# Design review: a helical minibinder against a LuxR-family regulator

The binder covered a largely hydrophobic helical face of a LuxR-family transcriptional regulator from Clostridiaceae. Polar and charged residues marked one end of this face, a loop followed the other, and the target's C-terminal segment lay alongside.

Target sequence: MIIENKKKEKLNETSSDYKIKKIIFFGLLLTNEKFNLTIRETQVLFEKYYRNSNGNEIAQKLNISQQTVKTHIKNVYSKLGVNSLKECRDLLKELLEKKD

Starting binder, 82 residues in three helices: SREEFVRATEELFEELERILREKGLDYSDELDRLRRQFGRGMEKAREESLEFLREPREEQAEREMEEFMREFRRILRELREE

The predicted pose of the binder on its target:
Amino acid sequence: MIIENKKKEKLNETSSDYKIKKIIFFGLLLTNEKFNLTIRETQVLFEKYYRNSNGNEIAQKLNISQQTVKTHIKNVYSKLGVNSLKECRDLLKELLEKKD
Amino acid sequence: SREEFVRATEELFEELERILREKGLDYSDELDRLRRQFGRGMEKAREESLEFLREPREEQAEREMEEFMREFRRILRELREE
Repeated sequence: MIIENKKKEKLNETSSDYKIKKIIFFGLLLTNEKFNLTIRETQVLFEKYYRNSNGNEIAQKLNISQQTVKTHIKNVYSKLGVNSLKECRDLLKELLEKKD
Repeated sequence: SREEFVRATEELFEELERILREKGLDYSDELDRLRRQFGRGMEKAREESLEFLREPREEQAEREMEEFMREFRRILRELREE
């Protein structure tokens, strides 16, 4: 995972790397019994923290309102047990990049 | 059936691994972790299906997983078209 190591860079949606990371991200988060994320919540999380998208970009991409995006983010925070962007980012790093 | 779902999931993982080898990409550790998580989820679902009540939350989880599998298949098709 290289998102946090390359400032300003977004993954190219047409690249193989983007597609593979999306499968891994969704698979690991949707199957994690601890969180019980919905697919919509996982989509918002992927855009916000993995692709560094802002709320307007997420709303347009997913064809939902910005208020709905905010609601999903609040639900994600609650389900992940985090209270800040930093905590959320640290948790995702551990889940996605840490090797056993 | 659940056996068909498990087989379908393994087929998708095997196809993805083949594609990754062909592209020279190494995601083996991430895929192994994902397979283990799927395996635990499948085993828990099997145990719960021996109970006679299906909770609405379990039905929602099944729908979410089916949607993920459709997306997985779509992405595999896109990867092969490259």

All structures and outcomes here were computed, and none was tested by experiment.

At the start, binder Leu16, Tyr27, Leu34, Phe68, Phe72 and Ile75 lay along the target helix, which presented Ile20, Ile23, Ile24, Phe26 and Gly27. Each round made substitutions in the working design, the best one up to that point.

## Round 1: Leu20→Ala and Glu64→Val

Binder Leu20, in helix 1, rested on target Ile20. Glu64, in helix 3, touched target Thr38 and Ile39 and hydrogen-bonded to the latter's backbone. Predicted affinity rose, and both substitutions were kept.

Val64 settled against target Leu30. Ala20 only grazed target Ile20, which binder Leu16 now reached. Removing a charge near hydrophobic surface may have helped, but neither substitution was tested alone.

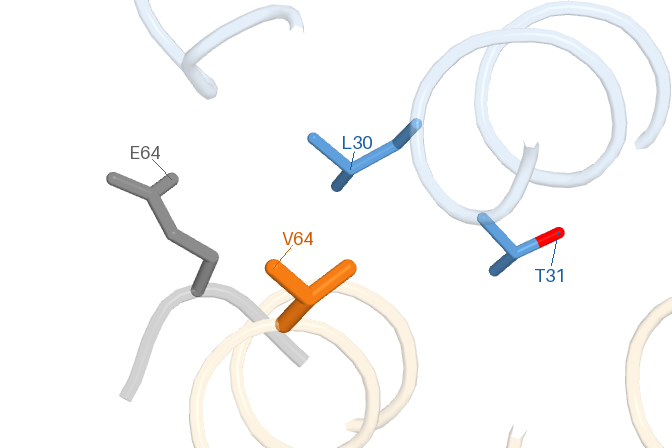
Glu64→Val near target Leu30 and Thr31, with the old binder laid onto the new pose, the old side chain gray, the new one orange and target residues blue. Here and below, any dashes link polar atoms that lie close in one sampled model; a bond that most other predictions lack is treated as absent in the text.

## Round 2: Tyr27→His and Glu82→Ile

Binder loop residue Tyr27 hydrogen-bonded to target Asp17 and covered Ile20, Lys21 and Ile24. The binder's terminal Glu82 bonded to target Ser16 and formed a salt bridge with Lys19. The pair was predicted to destabilize the complex severely and was dropped.

No reliable pose emerged. Histidine offers less hydrophobic surface and isoleucine no polar group, so either could have been responsible.

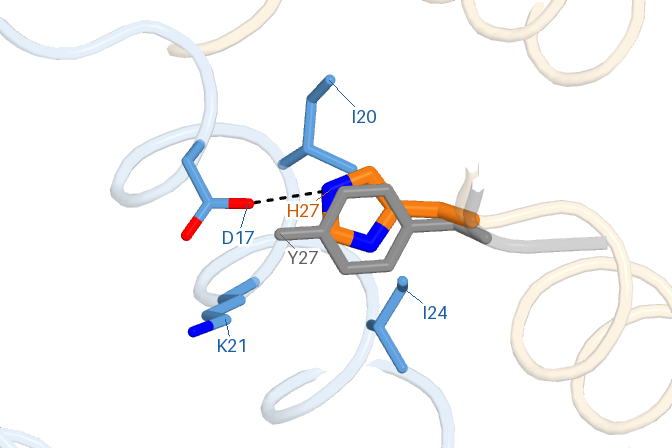
Tyr27→His with target Asp17, Ile20, Lys21 and Ile24.

## Round 3: Val64→Ile and Glu82→Gln

Binder Val64 touched target Leu30, while Glu82 engaged target Ser16 and Lys19. Predicted affinity fell, leaving the working design unchanged.

Ile64 still met target Leu30, but Gln82 found no lasting partner, and binder Glu48 approached the like-charged target Glu33. The extra methylene apparently did not offset these changes.

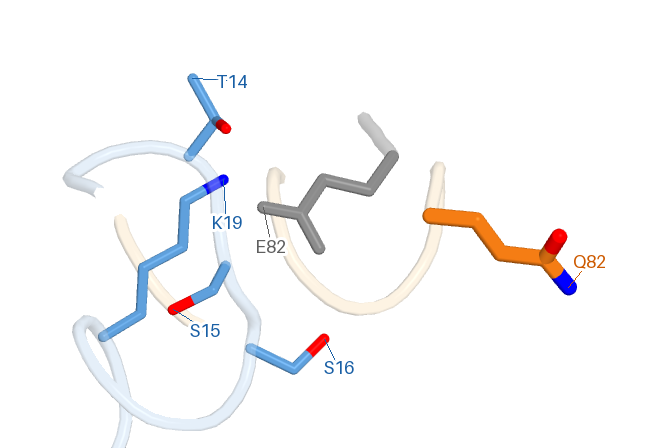
Glu82→Gln beside target Ser15, Ser16 and Lys19.

## Round 4: Val64→Asn and Glu82→Gln

The same binder residues were replaced: Val64 on target Leu30, and Glu82 at target Ser16 and Lys19. This combination was predicted to boost binding greatly and became the working design.

Asn64 stayed against target Leu30 and hydrogen-bonded to the backbones of Leu30 and Leu37. Gln82 bonded to target Ser16, without the salt bridge. This variant differed from round 3's only at position 64, which singled out asparagine. Its short amide probably suited the backbone groups available where the target helix gave way to the loop.

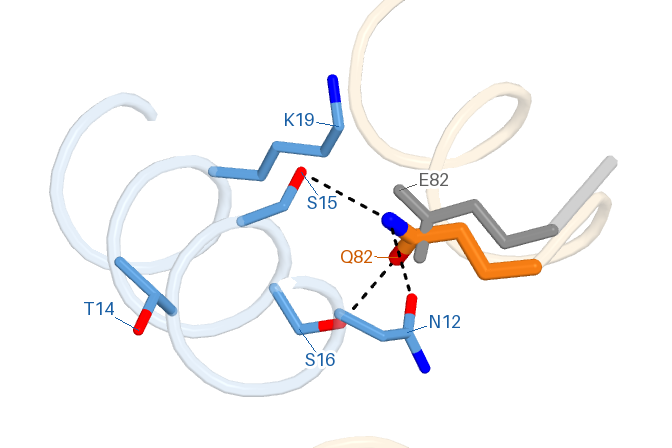
Glu82→Gln near target Asn12, Thr14, Ser15, Ser16 and Lys19.

## Round 5: Leu16→Ala, Phe38→Leu and Lys44→Gln

Binder Leu16 lay on target Ile20 and Ile23. In helix 2, Phe38 touched target Thr31 and Lys44 paired with target Glu33. Predicted affinity hardly moved, and the substitutions were not adopted.

Ala16 lost contact, Leu38 still met target Thr31, and Gln44 scarcely reached target Glu33. Binder Leu76 now touched target Ile23, perhaps compensating for the shortened side chain at 16.

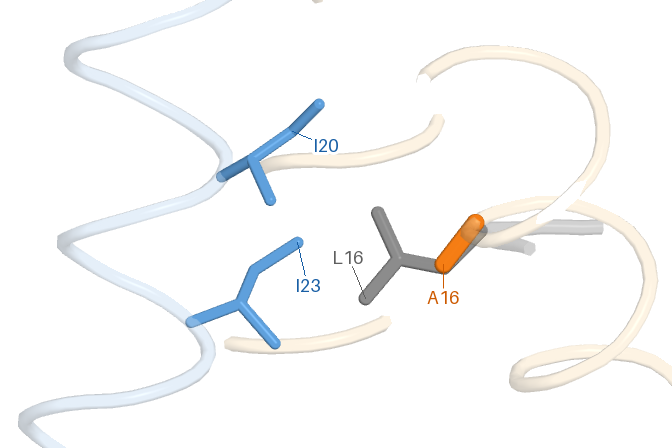
Leu16→Ala opposite target Ile20 and Ile23.

## Round 6: Gln37→Arg and Asn64→Ile

Binder Gln37, in helix 2, hydrogen-bonded to target Thr31 and the backbones of Gly27 and Leu28, while Asn64 bridged target Leu30 and Leu37. Predicted affinity fell sharply, so both amides stayed.

Arg37 merely touched target Asn32, and Ile64 target Leu30. Losing both sets of hydrogen bonds was the likely cost, although their shares could not be separated.

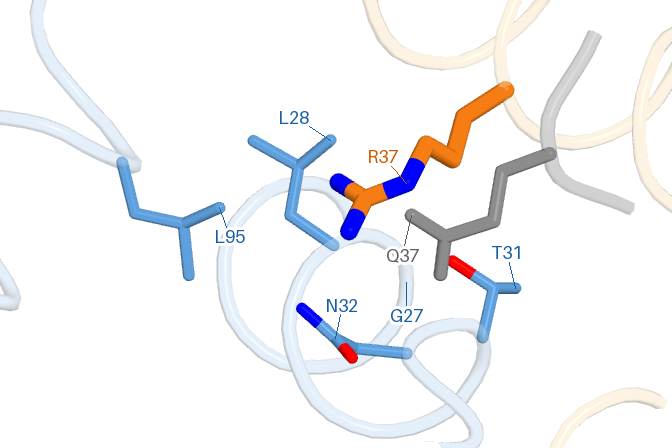
Gln37→Arg among target Gly27, Leu28, Thr31 and Asn32.

## Round 7: Phe68→Met, Leu76→Phe and Glu78→Met

In binder helix 3, Phe68 covered target Ile23, Phe26, Gly27 and Thr31, Leu76 had no persistent contact, and Glu78 formed a salt bridge with target Lys19. The set was predicted to diminish binding greatly and was discarded.

The binder could not be placed with confidence. Possible causes included the lost ring over target Gly27, the lost charge pair and crowding by binder Phe76.

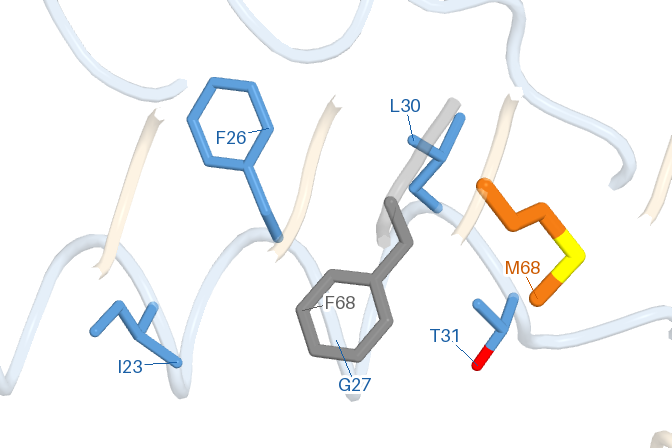
Phe68→Met near target Ile23, Phe26, Gly27 and Thr31, with the variant laid onto the earlier pose.

## Round 8: Leu16→Met and Glu67→Arg

Binder Leu16 contacted target Ile20 and Ile23, and Glu67, in helix 3, leaned on target Ile39. A steep fall in predicted affinity ruled the pair out.

Both new side chains kept the same partners, so the contacts did not explain the result.

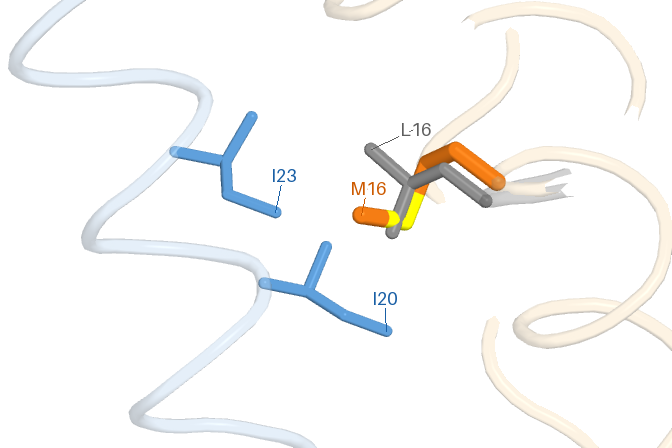
Leu16→Met beside target Ile20 and Ile23.

## Round 9: Leu25→His, Ala61→Pro and Phe68→Gln

Binder loop residue Leu25 brushed target Asp17 and Ile20, Ala61 touched target Glu33, and Phe68 covered the patch around target Gly27. Together the substitutions were predicted to destabilize the complex strongly, and none was kept.

The pose shifted. His25 bonded to target Asp17, Pro61 lost contact, and Gln68 bonded to target Thr42 and the Leu37 backbone. Binder Asn64 lost its hold on target Leu30. The new bonds probably could not repay the missing ring or the strain of proline in helix 3.

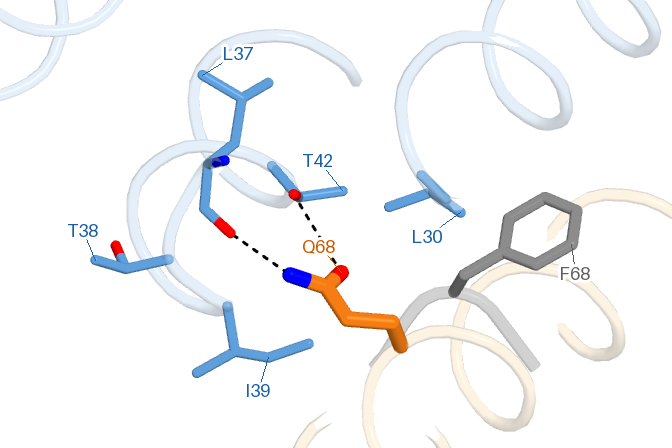
Phe68→Gln near target Leu30, Leu37, Ile39 and Thr42, with the old binder laid onto the new pose.

## Round 10: Ile75→Asp and Leu79→Asp

Late in binder helix 3, Ile75 lay against target Lys19, Lys22 and Ile23, and Leu79 against target Ser16 and Lys19. Predicted affinity fell drastically, and the working design stood.

There was no trustworthy pose to inspect. Despite their charge, the target lysines probably offered their hydrocarbon stems as packing surface. Aspartate covers such surface poorly and also tends to weaken helices.

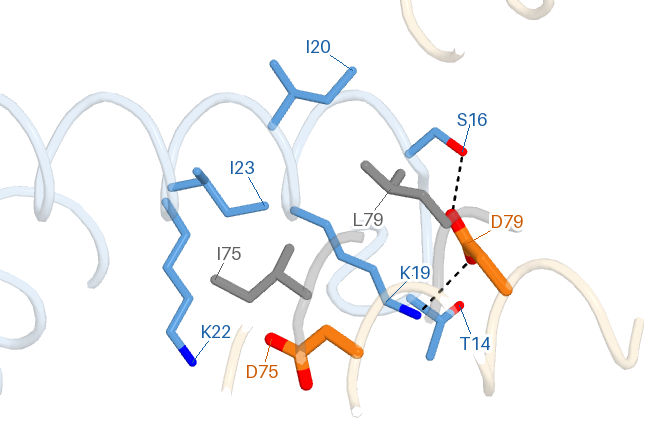
Ile75→Asp and Leu79→Asp with target Ser16, Lys19, Lys22 and Ile23.

## Round 11: Thr9→Phe, Ser28→Ala and Arg54→Gln

Binder Thr9, in helix 1, and Ser28 and Arg54, in helix 2, had no sustained contact with the target. The trio was predicted to stabilize the complex and was carried forward.

The replacements also stayed clear of the target. Elsewhere, binder Lys23 gained a bond to target Ser16 and binder Arg33 switched from the target's Lys98 backbone to that of Glu97, while other contacts lapsed. This reshuffling gave no clear explanation, though an effect on the binder's own fold was possible.

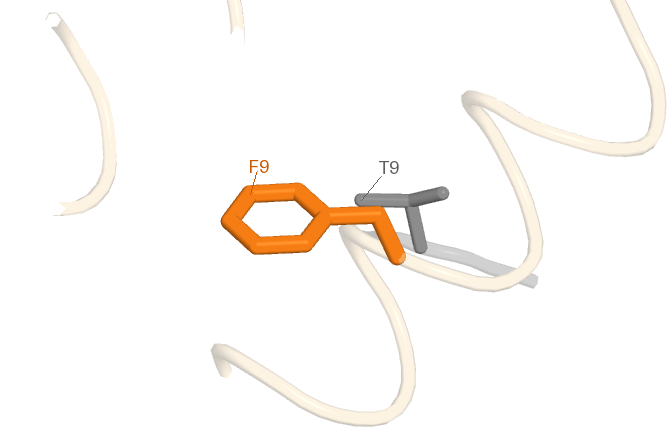
Thr9→Phe, with no target residue near enough to draw.

## Round 12: Gly41→Leu, Phe72→Leu and Ile75→Leu

Binder Gly41, in helix 2, skimmed target Thr31. Phe72 and Ile75 shared target Ile23, with Ile75 also reaching target Lys19 and Lys22. The three leucines were predicted to diminish binding markedly and were rejected.

Leu41 met target Thr31 and Glu33, and the other two kept their partners. The contacts left the loss unexplained, although a poorer fit around target Ile23 was conceivable.

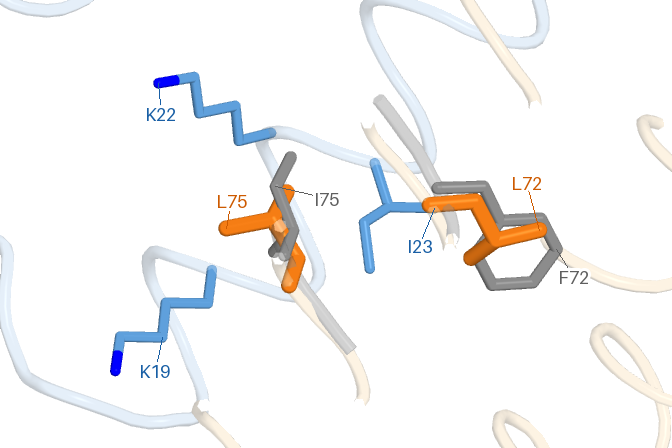
Phe72→Leu and Ile75→Leu beside target Lys19, Lys22 and Ile23.

## Round 13: Leu31→Tyr and Phe72→Tyr

Binder Leu31, in helix 2, sat on target Ile24, and Phe72 on target Ile23. Predicted affinity fell steeply, and neither tyrosine was retained.

The modelled pose was too uncertain to read. Added bulk at 31 or a buried hydroxyl at 72 might have disturbed the hydrophobic packing.

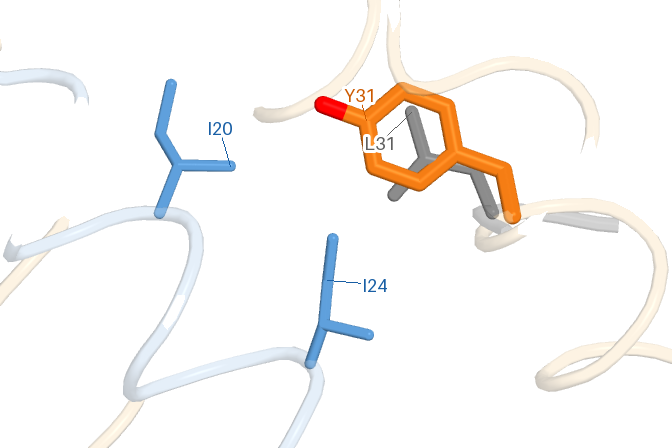
Leu31→Tyr near target Ile20 and Ile24.

## Round 14: Leu25→Met and Gln60→Asn

Binder Leu25 by now rested on target Asp17, while Gln60, in helix 3, grazed target Asn36, Leu37 and Thr38. Predicted binding stayed about level, so the working design remained.

Met25 reached target Ser16 as well as Asp17, and Asn60 settled on target Asn36. These extra contacts at the rim seemed to add little.

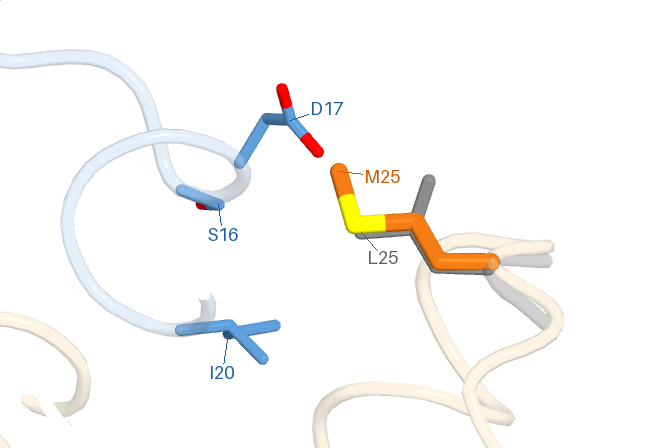
Leu25→Met with target Ser16, Asp17 and Ile20.

## Round 15: Leu25→Lys and Asn64→Ile

Binder Leu25 touched target Asp17, and Asn64 bonded to the target backbone at Leu30 and Leu37. The pair was predicted to destabilize the complex greatly and was set aside.

Lys25 gained a salt bridge to target Asp17, whereas Ile64 touched target Leu30 without either hydrogen bond. In light of rounds 3, 4 and 6, losing the asparagine was the likelier cause.

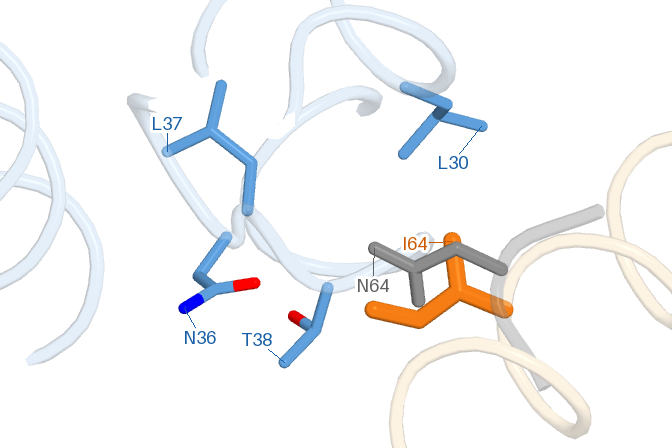
Asn64→Ile beside target Leu30, Asn36, Leu37 and Thr38.

## Round 16: Lys23→Tyr, Arg40→Glu and Phe72→Tyr

Binder Lys23, in helix 1, bonded to target Ser16. Arg40, in helix 2, lightly touched target Glu33, and Phe72 lay on target Ile23. Predicted affinity fell far below that of the working design, which was retained.

No dependable pose was found. Tyr72 was shared with round 13, which cast suspicion on its hydroxyl without isolating it.

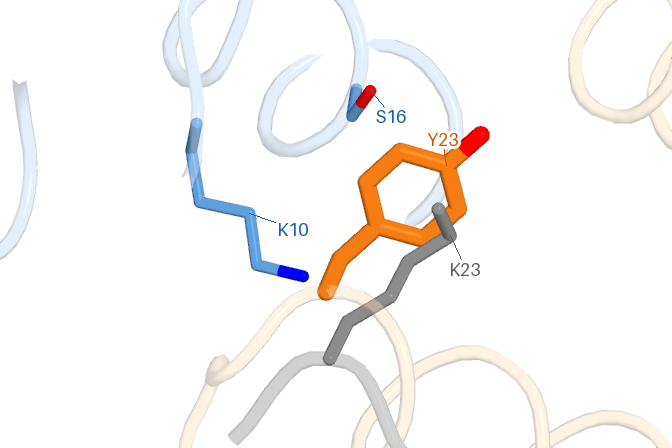
Lys23→Tyr near target Lys10 and Ser16.

## Round 17: Ala20→Val and Asp26→Tyr

Binder Ala20 hardly reached target Ile20, and loop residue Asp26 formed a salt bridge with target Lys98. Predicted affinity was essentially unchanged, and the pair was not taken up.

Val20 made fuller contact with target Ile20 as binder Leu16 withdrew from it, and Tyr26 found no steady partner. Gains and losses may have cancelled, or each may have mattered little.

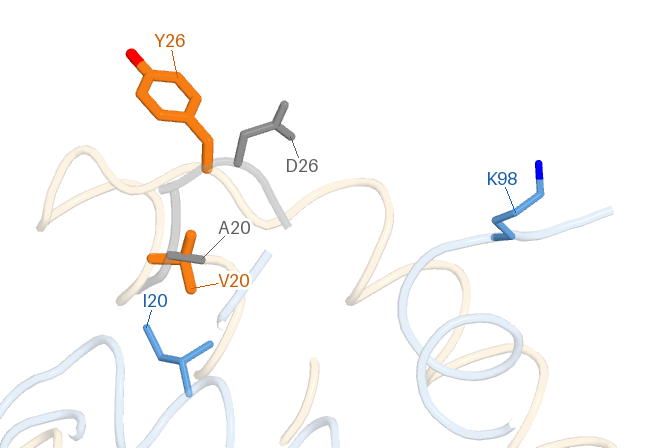
Ala20→Val and Asp26→Tyr with target Ile20 and Lys98.

## Final design: Thr9→Phe, Leu20→Ala, Ser28→Ala, Arg54→Gln, Glu64→Asn and Glu82→Gln

The best design was that of round 11, which built on rounds 1 and 4. Its predicted affinity was far above the starting binder's, and its interface was modelled with confidence.

Final sequence: SREEFVRAFEELFEELERIAREKGLDYADELDRLRRQFGRGMEKAREESLEFLQEPREEQAERNMEEFMREFRRILRELREQ

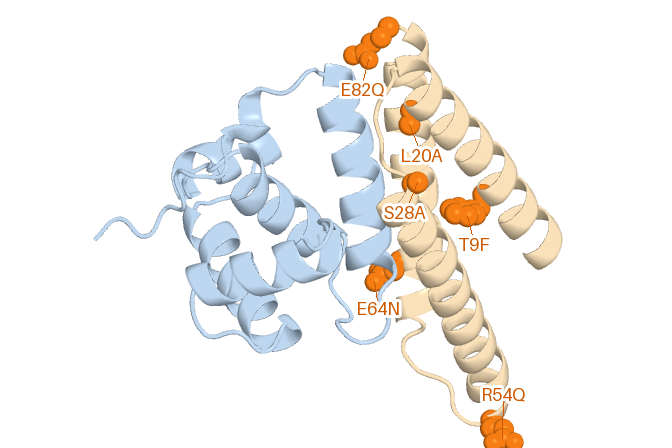
The final complex, with the target pale blue, the binder pale orange and side chains that differ from the start as orange spheres.

## What this target wants from a binder

The predictions most clearly favored asparagine at binder position 64, bonded to the target backbone at Leu30 and Leu37. Every variant with isoleucine there fared worse. Binder Gln37 supplied another hydrogen-bonding amide near target Thr31, though its contribution was never isolated.

Along the target helix, the predictions favored keeping the binder's hydrophobic side chains: Phe68 over target Phe26 and Gly27, Phe72 and Ile75 on target Ile23, Leu31 on target Ile24, and Leu79 against target Lys19. Binder Tyr27 combined such packing with a hydrogen bond to target Asp17. These preferences all came from grouped substitutions.

Binder positions 20, 38, 44 and 60 appeared tolerant of the replacements tried, and changes away from the interface could raise predicted affinity. The predictions disfavored variants that put aspartate at 75 and 79, tyrosine or leucine at 72, or a non-aromatic residue at 68. New hydrogen bonds or salt bridges at the rim did not rescue variants that had given up Phe68 or Asn64.